Student: The target is a cysteine hydrolase, with this sequence: MKKALIVIDVQNYFINEHTAHIPSRIAEYIGRNGSEYGAVLFTKFVNNEKSNFFLAHGWDKCTEPPETDIHPTLARLANNGNSHVFEKDTFSAFKNQRLVDVLRKKGINEIHLCGTDTEACVLSSAYDGFDLGFTVKVLTDLCGTMNGAEFQESAKKIIEWTFERPAANNARKTMP

The starting minibinder is: SDFSYDEKNDTYTLKSEEPYRAFISALEEAVDEAREVGSEDSAEYFSSKKEAVERSLAEYLAEQ

In silico complex, binder last:
Amino acid sequence: MKKALIVIDVQNYFINEHTAHIPSRIAEYIGRNGSEYGAVLFTKFVNNEKSNFFLAHGWDKCTEPPETDIHPTLARLANNGNSHVFEKDTFSAFKNQRLVDVLRKKGINEIHLCGTDTEACVLSSAYDGFDLGFTVKVLTDLCGTMNGAEFQESAKKIIEWTFERPAANNARKTMP
Amino acid sequence: SDFSYDEKNDTYTLKSEEPYRAFISALEEAVDEAREVGSEDSAEYFSSKKEAVERSLAEYLAEQ
């Protein structure tokens, strides 16, 4: 089994009316499918004064608990002995080298992504994972964005076009 | 708009207050889960957010 599930930034701060259903969906999915993964990993966005969000945009949210805490529905799963939590102050999870090192040490060659926000941390992690040589699947039914339905639909279109389309004889022919 | 789109069922609800009520319900569940795992800081976080959404719903209803 050479695949991992990466749960991206499902934390108290990232819960609003558009994302409130996501923690339960992910918990249910892990309960039904978690044993099929060689690893289930969690990322945790922890903003700080050195981040580009802070320096470039003056965006100073999600710096400390309880905002930074992993959502309570997922807390026990994140603290499981086979689970790891990886902090970041970037869009992409793959800027955390320890996450990359764990995946390589476990011989993982396929990653499944879920979490928040679909168009931001999830999408950027999907592209970085692809560029690092992983097979990438984004579980869009387990992704949500605080920015609402329009952003979610736009991100889904990009994800489906980029990562879900058939490789051979595709009518679009935009990639070999 | 006073409706939401249910993508799974391809339907719209016409109840203008339904998004507020759905969010309040999810916040109540988050409070319960936080207490069940012993995180009172998270429980208070979601309880305070629930109260704020309840005030927003009350304001919305008063303006109808």
């Amino acid at each position: 089994m050479k695949k991992a599930l990466i749960v991206i930034d499902v934390q108290n701060y990232f819960i609003n009316e558009h994302t409130a259903h996501i923690p339960s969906r992910i918990a249910e999915y892990i309960g039904r499918n978690g044993s099929e993964y060689g690893a289930v990993l969690f990322t945790k966005f922890v903003n700080n004064e050195k981040s580009n969000f802070f320096l470039a945009h003056g965006w100073d949210k999600c710096t400390e608990p309880p905002e930074t805490d992993i959502h309570p529905t997922l807390a026990r799963l994140a603290n499981n002995g086979n689970s790891h939590v990886f902090e970041k102050d970037t869009f992409s999870a793959f800027k955390n080298q320890r996450l990359v090192d764990v995946l390589r040490k476990k011989g993982i060659n396929e990653i499944h992504l879920c979490g928040t926000d679909t168009e931001a941390c999830v999408l950027s992690s999907a592209y970085d994972g692809f560029d690092l040589g992983f097979t990438v699947k984004v579980l869009t039914d387990l992704c949500g964005t605080m920015n609402g339905a329009e952003f979610q639909e736009s991100a889904k279109k990009i994800i489906e076009w980029t990562f879900e389309r058939p490789a051979a004889n595709n009518a679009r022919k935009t990639m070999p | 708009s006073d409706f939401s789109y249910d993508e799974k069922n391809d339907t719209y609800t016409l109840k203008s207050e339904e998004p507020y009520r759905a969010f309040i319900s999810a916040l109540e569940e988050a409070v319960d889960e936080a207490r069940e795992v012993g995180s009172e800081d998270s429980a208070e976080y979601f309880s305070s957010k629930k109260e704020a959404v309840e005030r927003s719903l009350a304001e919305y209803l008063a303006e109808q």

Tutor: None of these binders has been made or tested, so every structure and binding effect is a prediction.

Student: In the binder's first helix, F23 rests on target N16, E17 and A20, while A30 grazes target H71 and P72. What does F23Y+A30Y do to binding?

Tutor: Predicted binding becomes much weaker, with no reliable placement on the target. A tyrosine may be too large for alanine's space, though either mutation could be responsible.

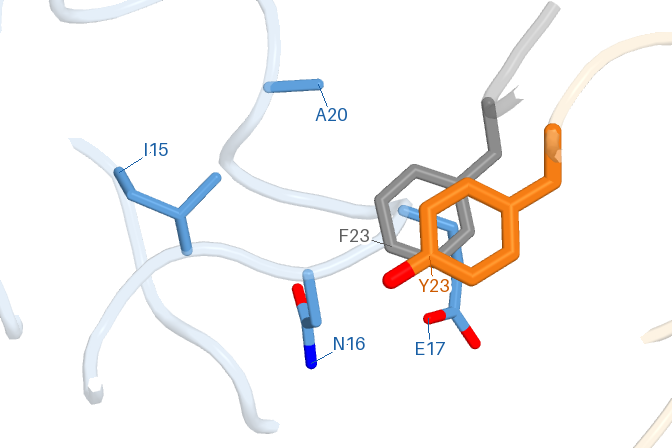
F23Y beside target N16, E17 and A20, with old side chains gray, new ones orange and target residues blue. Here and below, any dashes link polar atoms that lie close in one sampled model; some don't hold up in repeat predictions, and the text doesn't count them.

Student: Binder E33 and A34 lie against target P72, and binder K49 hydrogen-bonds to the backbone of target I15. Should we expect E33H+A34I+K49V to help?

Tutor: No, expect a steep decline and no trustworthy pose. Valine cannot make lysine's hydrogen bond, and isoleucine may crowd the proline.

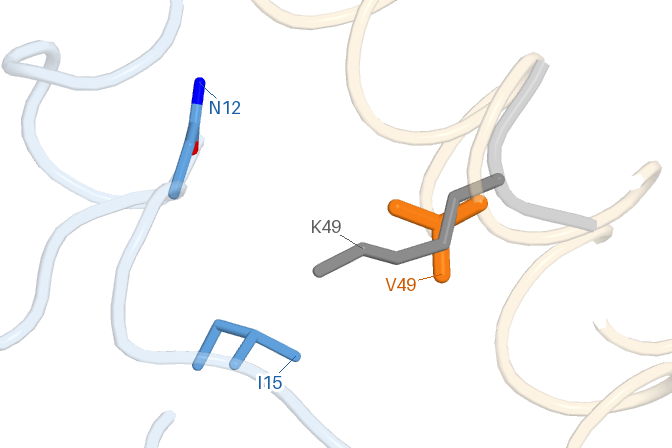
K49V overlaid on the earlier pose, near target N12 and I15.

Student: F46, in the binder's second helix, contacts target N12, I15, H71 and P72. A30 skims the latter two. Would A30L+F46W bind less well?

Tutor: Yes, far less well in the prediction, which finds no convincing complex. Both side chains grow toward the same patch, possibly overfilling it.

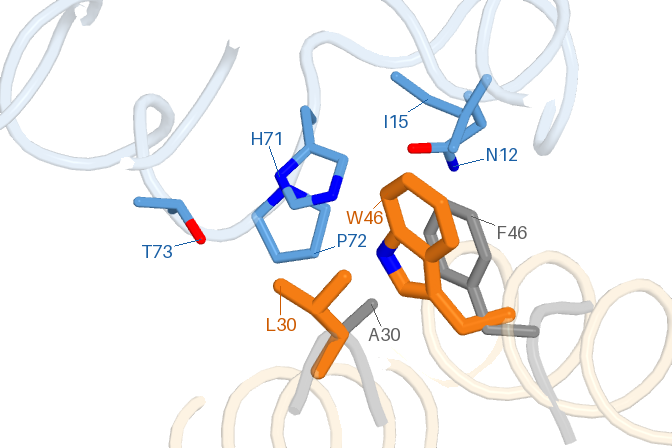
A30L+F46W overlaid on the earlier pose, near target I15, H71 and P72.

Student: Binder E36 makes a backbone hydrogen bond with target R76, and binder D41 brushes target P66. Is E36D+D41K a stronger binder?

Tutor: Yes, it is predicted to be stronger, and becomes the working design. D36 keeps the hydrogen bond and adds a salt bridge to R76, perhaps because the shorter side chain positions its charge better. K41 still only brushes P66, but removing an acid near target E67 and D69 could also help.

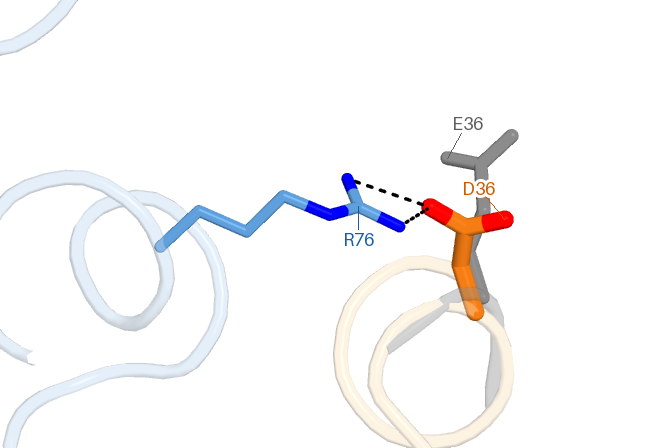
E36D beside target R76.

Student: Binder A26 just reaches target A20, and binder E33 sits on target P72 and T73. Is A26D+E33A stronger or weaker than the working design?

Tutor: Stronger, as modelled, so both mutations carry forward. D26 packs against target A20 and H21, widening the interface. A33 retains both contacts, suggesting that a methyl group suffices there.

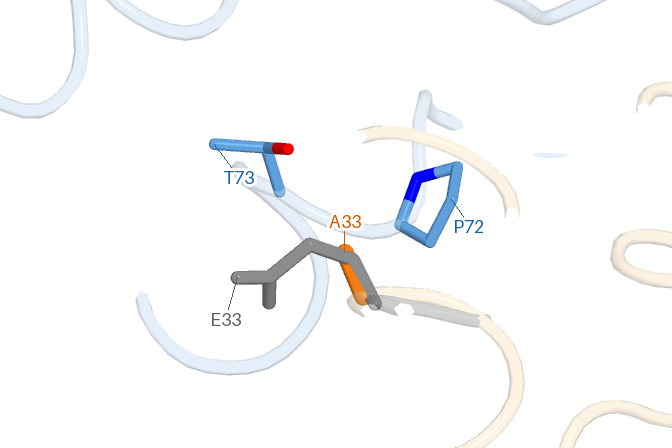
E33A beside target P72 and T73.

Student: Binder E29 hydrogen-bonds to target S24, and A33 covers target P72 and T73. How does E29I+A33L affect binding?

Tutor: It should become much weaker. I29 has no lasting contact, and L33 touches only T73. Binder D26 also loses target H21, and D36 its backbone bond to target R76. Isoleucine cannot replace the polar link, and leucine may push the helix away.

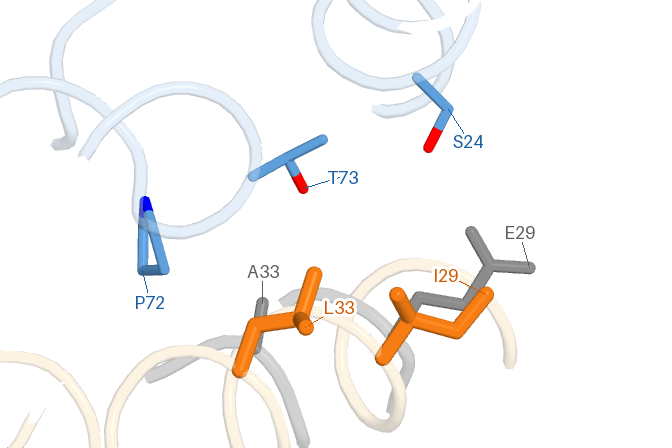
E29I+A33L near target S24, P72 and T73.

Student: Binder F23 meets target N16, E17 and A20, D26 meets target A20 and H21, and A34 meets target P72. Would F23N+D26Y+A34M be an improvement?

Tutor: No, expect a large decline, with no dependable pose. Removing one ring while enlarging two small residues probably spoils the fit.

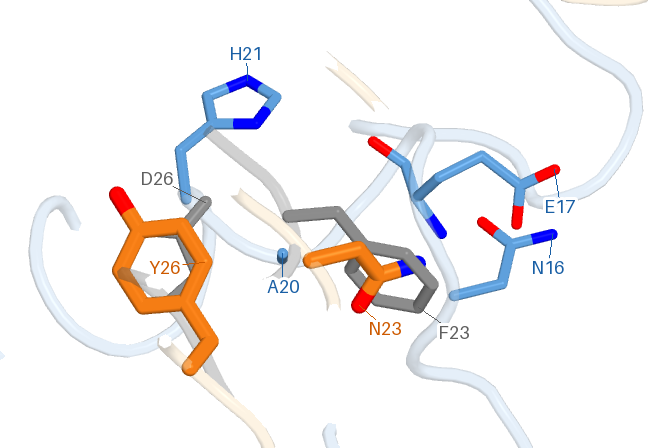
F23N+D26Y near target N16, E17, A20 and H21.

Student: Binder D2 and D10 are in loops and P19 is in the first helix, none steadily touching the target. Would D2N+D10N+P19E bind less well?

Tutor: No, it is predicted to bind better, and becomes the working design. The new residues make no steady contact either, but binder S4 now hydrogen-bonds to target E17, and binder L14 packs against it. The effect seems indirect, perhaps through altered charge or backbone shape.

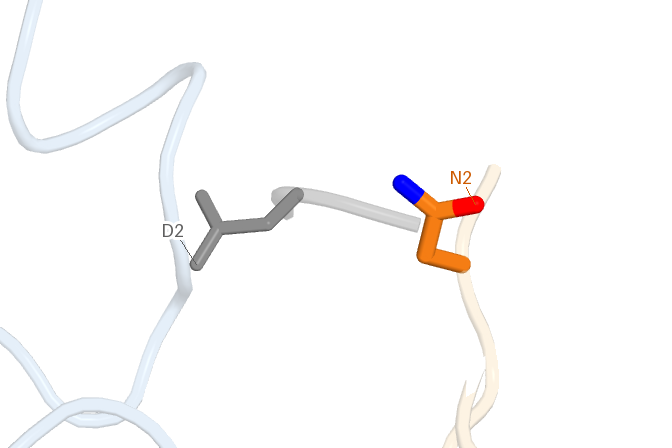
D2N with the old binder overlaid on the new pose, and no target residue close enough to draw.

Student: Binder L14 leans on target E17, and A34 on target P72. Is L14A+A34L stronger?

Tutor: No, it is predicted to be far weaker, without a credible pose. Alanine probably cannot reach E17, and leucine may be too bulky against P72.

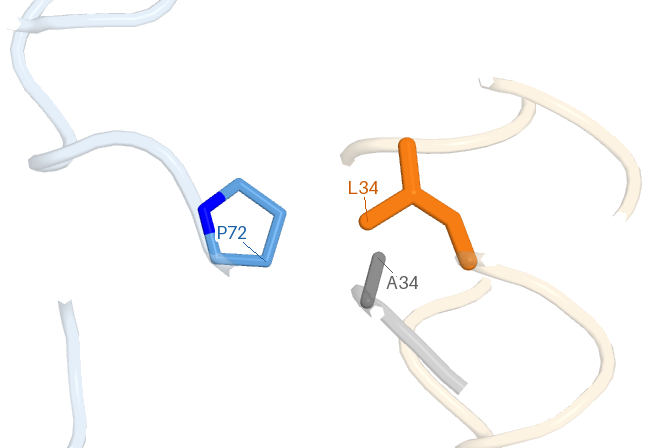
A34L beside target P72.

Student: Binder Y12 grazes target E17, A34 touches target P72, and F46 contacts target N12, I15, H71 and P72. Is Y12F+A34E+F46Y stronger or weaker?

Tutor: Much weaker, by prediction. The binder shifts, and F12 has no steady contact. Y46 hydrogen-bonds to target N12 and D69, but E34 lands near D69 too, where like charges presumably repel. The first helix loses contacts with target A20, H21 and P72.

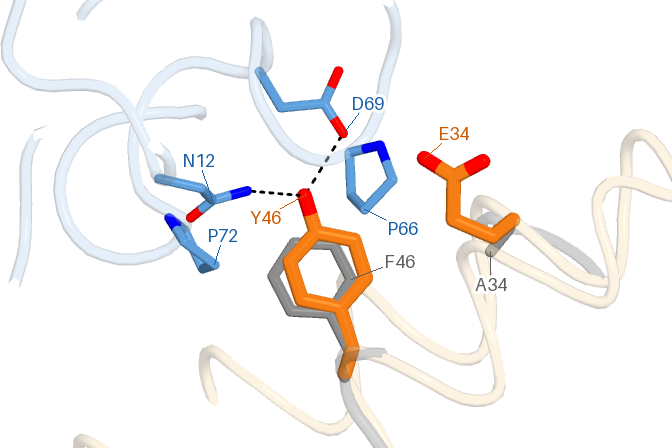
A34E+F46Y near target N12, D69 and P72, with the old binder overlaid on the new pose.

Student: Binder F23 lies on target N16, E17 and A20, D26 on target A20 and H21, and A30 barely reaches target H71 and P72. What follows from F23H+D26S+A30Q?

Tutor: Computed binding weakens sharply. H23 hydrogen-bonds to target E17, and Q30 to target H71 and the A20 backbone, while S26 hardly touches anything. The binder moves, and its S4, L14 and A33 lose contacts. The new bonds apparently cannot repay the disturbed fit.

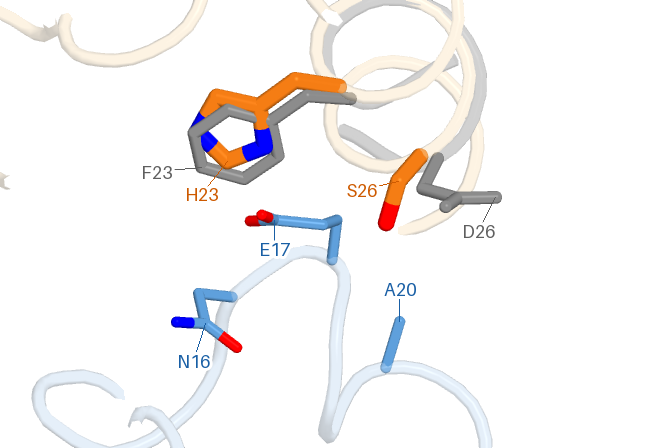
F23H+D26S near target N16, E17 and A20, with the old binder overlaid on the new pose.

Student: Binder D26 touches target A20 and H21, and S42 hydrogen-bonds to target N12. Should we expect D26A+S42T to help?

Tutor: No, expect no meaningful change, so the working design stays. A26 keeps only A20, while T42 trades the hydrogen bond for packing on target P72. That gain may offset the losses.

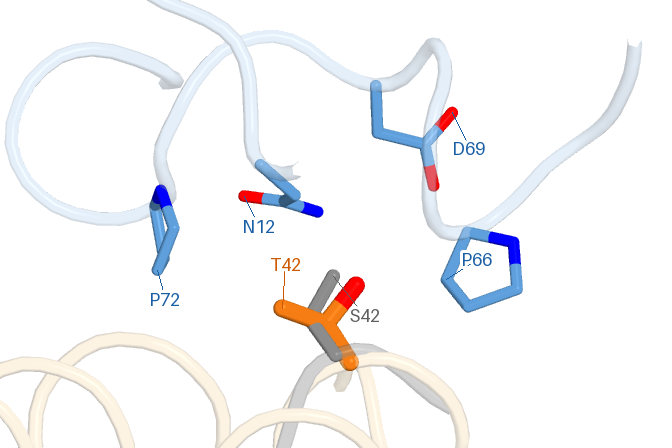
S42T near target N12 and P72.

Student: Binder F23 covers target N16, E17 and A20, and Y45 covers target N12, P66 and E67. Would F23W+Y45T bind less well?

Tutor: Yes, far less well, as modelled. W23 loses A20 and T45 merely grazes P66, although binder K49 regains its bond to the target I15 backbone. Threonine likely leaves too much of the ring's surface uncovered.

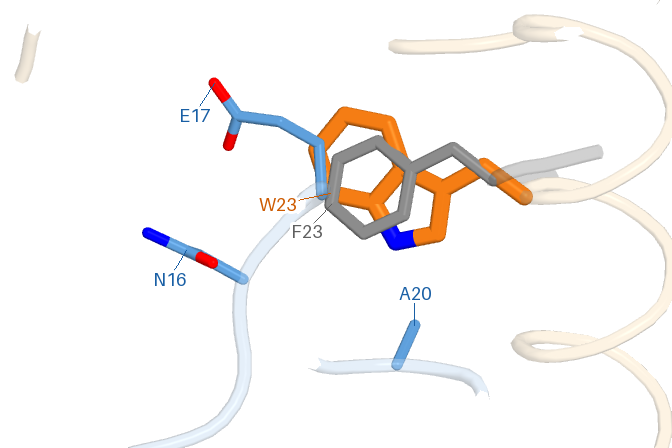
F23W beside target N16, E17 and A20.

Student: Binder L14 contacts target E17, and A34 target P72. Is L14P+A34K stronger?

Tutor: No, predicted binding is much weaker, and the placement is uncertain. Proline may distort the binder's loop, and lysine again adds bulk at 34.

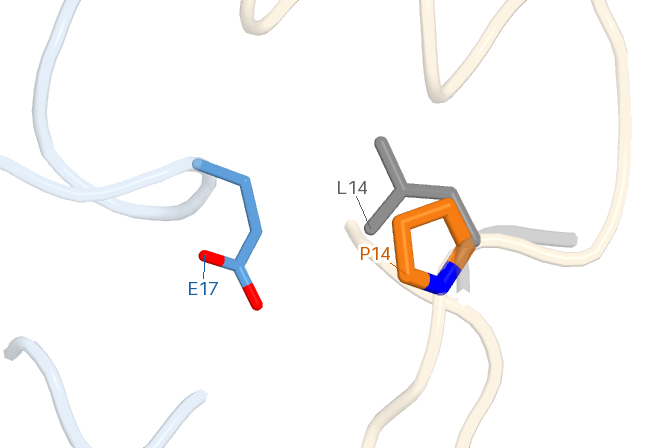
L14P overlaid on the earlier pose, near target E17.

Student: Binder S42 bonds to target N12, while Y45 rests on target N12, P66 and E67. Is S42L+Y45W stronger or weaker?

Tutor: Weaker, in the prediction. L42 packs on target P72 without the hydrogen bond, W45 loses E67, and binder F46 loses target I15 and H71. The added bulk may pry the second helix away.

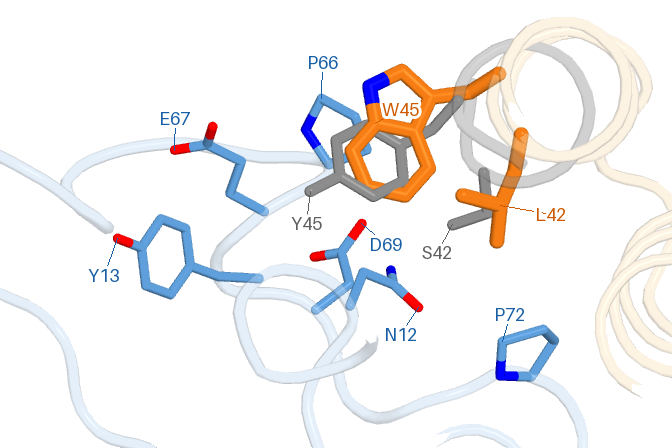
S42L+Y45W near target N12, P66, E67 and P72.

Student: Binder A34 touches target P72, Y45 touches target N12, P66 and E67, and K49 skims target I15. What does A34E+Y45W+K49R do?

Tutor: Expected binding drops greatly, and no reliable pose emerges. Glutamate could again be crowded or repelled by target D69, but the mutations cannot be separated.

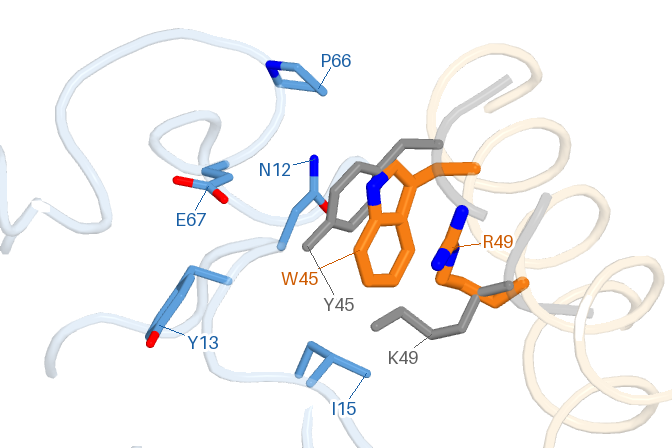
Y45W+K49R near target N12, I15, P66 and E67.

Student: Binder K41 brushes target P66, and F46 spans target N12, I15, H71 and P72. Should K41R+F46T improve things?

Tutor: No, expect about the same binding, so it is not kept. T46 only grazes N12, but R41 packs on target P65 and P66 and forms a salt bridge with target D69. Binder K49 also bonds to the backbone of target N12 and I15. These gains plausibly compensate for the missing ring.

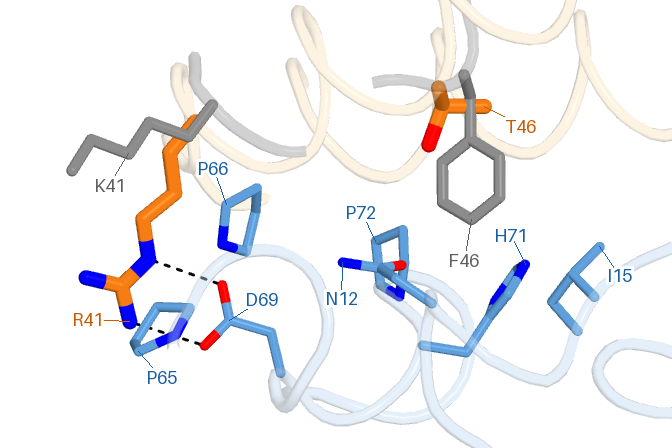
K41R+F46T near target N12, P65, P66 and D69.

Student: Binder V37 lies on target R76, and Y45 on target N12, P66 and E67. Would V37F+Y45H bind less well?

Tutor: No, about as well by prediction, and it is not adopted. F37 reaches target A75 as well as R76. H45 loses E67 but keeps its other packing and hydrogen-bonds to the N12 backbone, while binder K49 bonds to the target I15 backbone. The exchanges seem to balance.

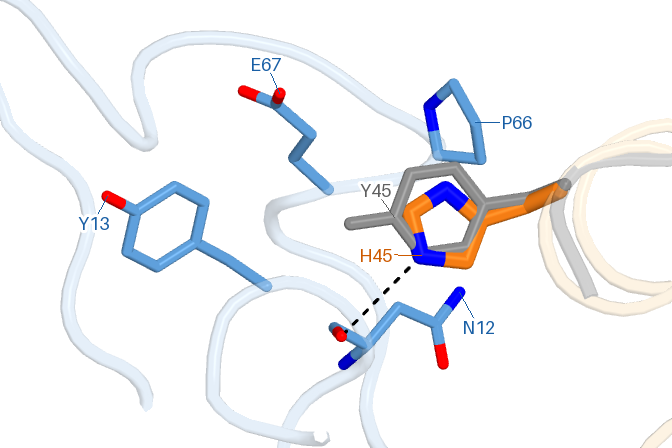
Y45H near target N12, P66 and E67.

Student: Which design is best overall?

Tutor: The one carrying D2N+D10N+P19E+A26D+E33A+E36D+D41K, predicted to bind far better than the start, with a confidently modelled interface: SNFSYDEKNNTYTLKSEEEYRAFISDLEEAVDAARDVGSEKSAEYFSSKKEAVERSLAEYLAEQ

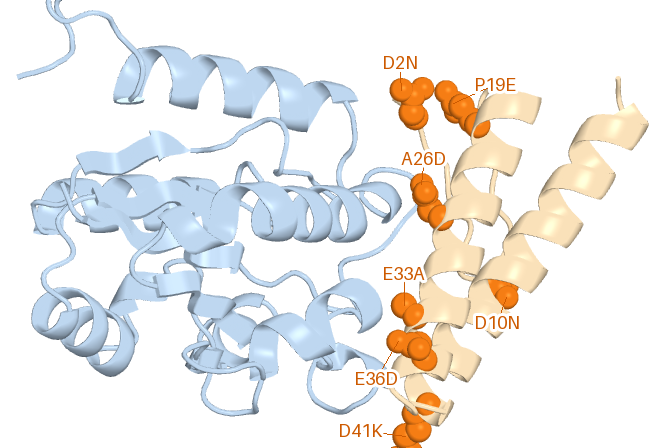
The final complex, with the target pale blue, the binder pale orange and side chains that differ from the start as orange spheres.

Student: What does this target want from a binder?

Tutor: Every mutant combines changes, so single-position lessons are inferences. Along the first helix, the predictions favor phenylalanine at 23 over target N16, E17 and A20, and alanines at 30, 33 and 34 facing target P72. They favor aspartate at 26 near target H21, glutamate at 29 for target S24, and aspartate at 36 with a hydrophobic 37 against target R76. Binder S4 and L14 hold target E17.

On the second helix, they favor a basic 41, a small hydroxyl-bearing 42, and tyrosine or histidine at 45 over target N12 and P66. Phenylalanine suits 46, though threonine is tolerated alongside R41. They disfavor bulk at 30, 33 and 34, an acid close to target D69, and replacing F23 or L14.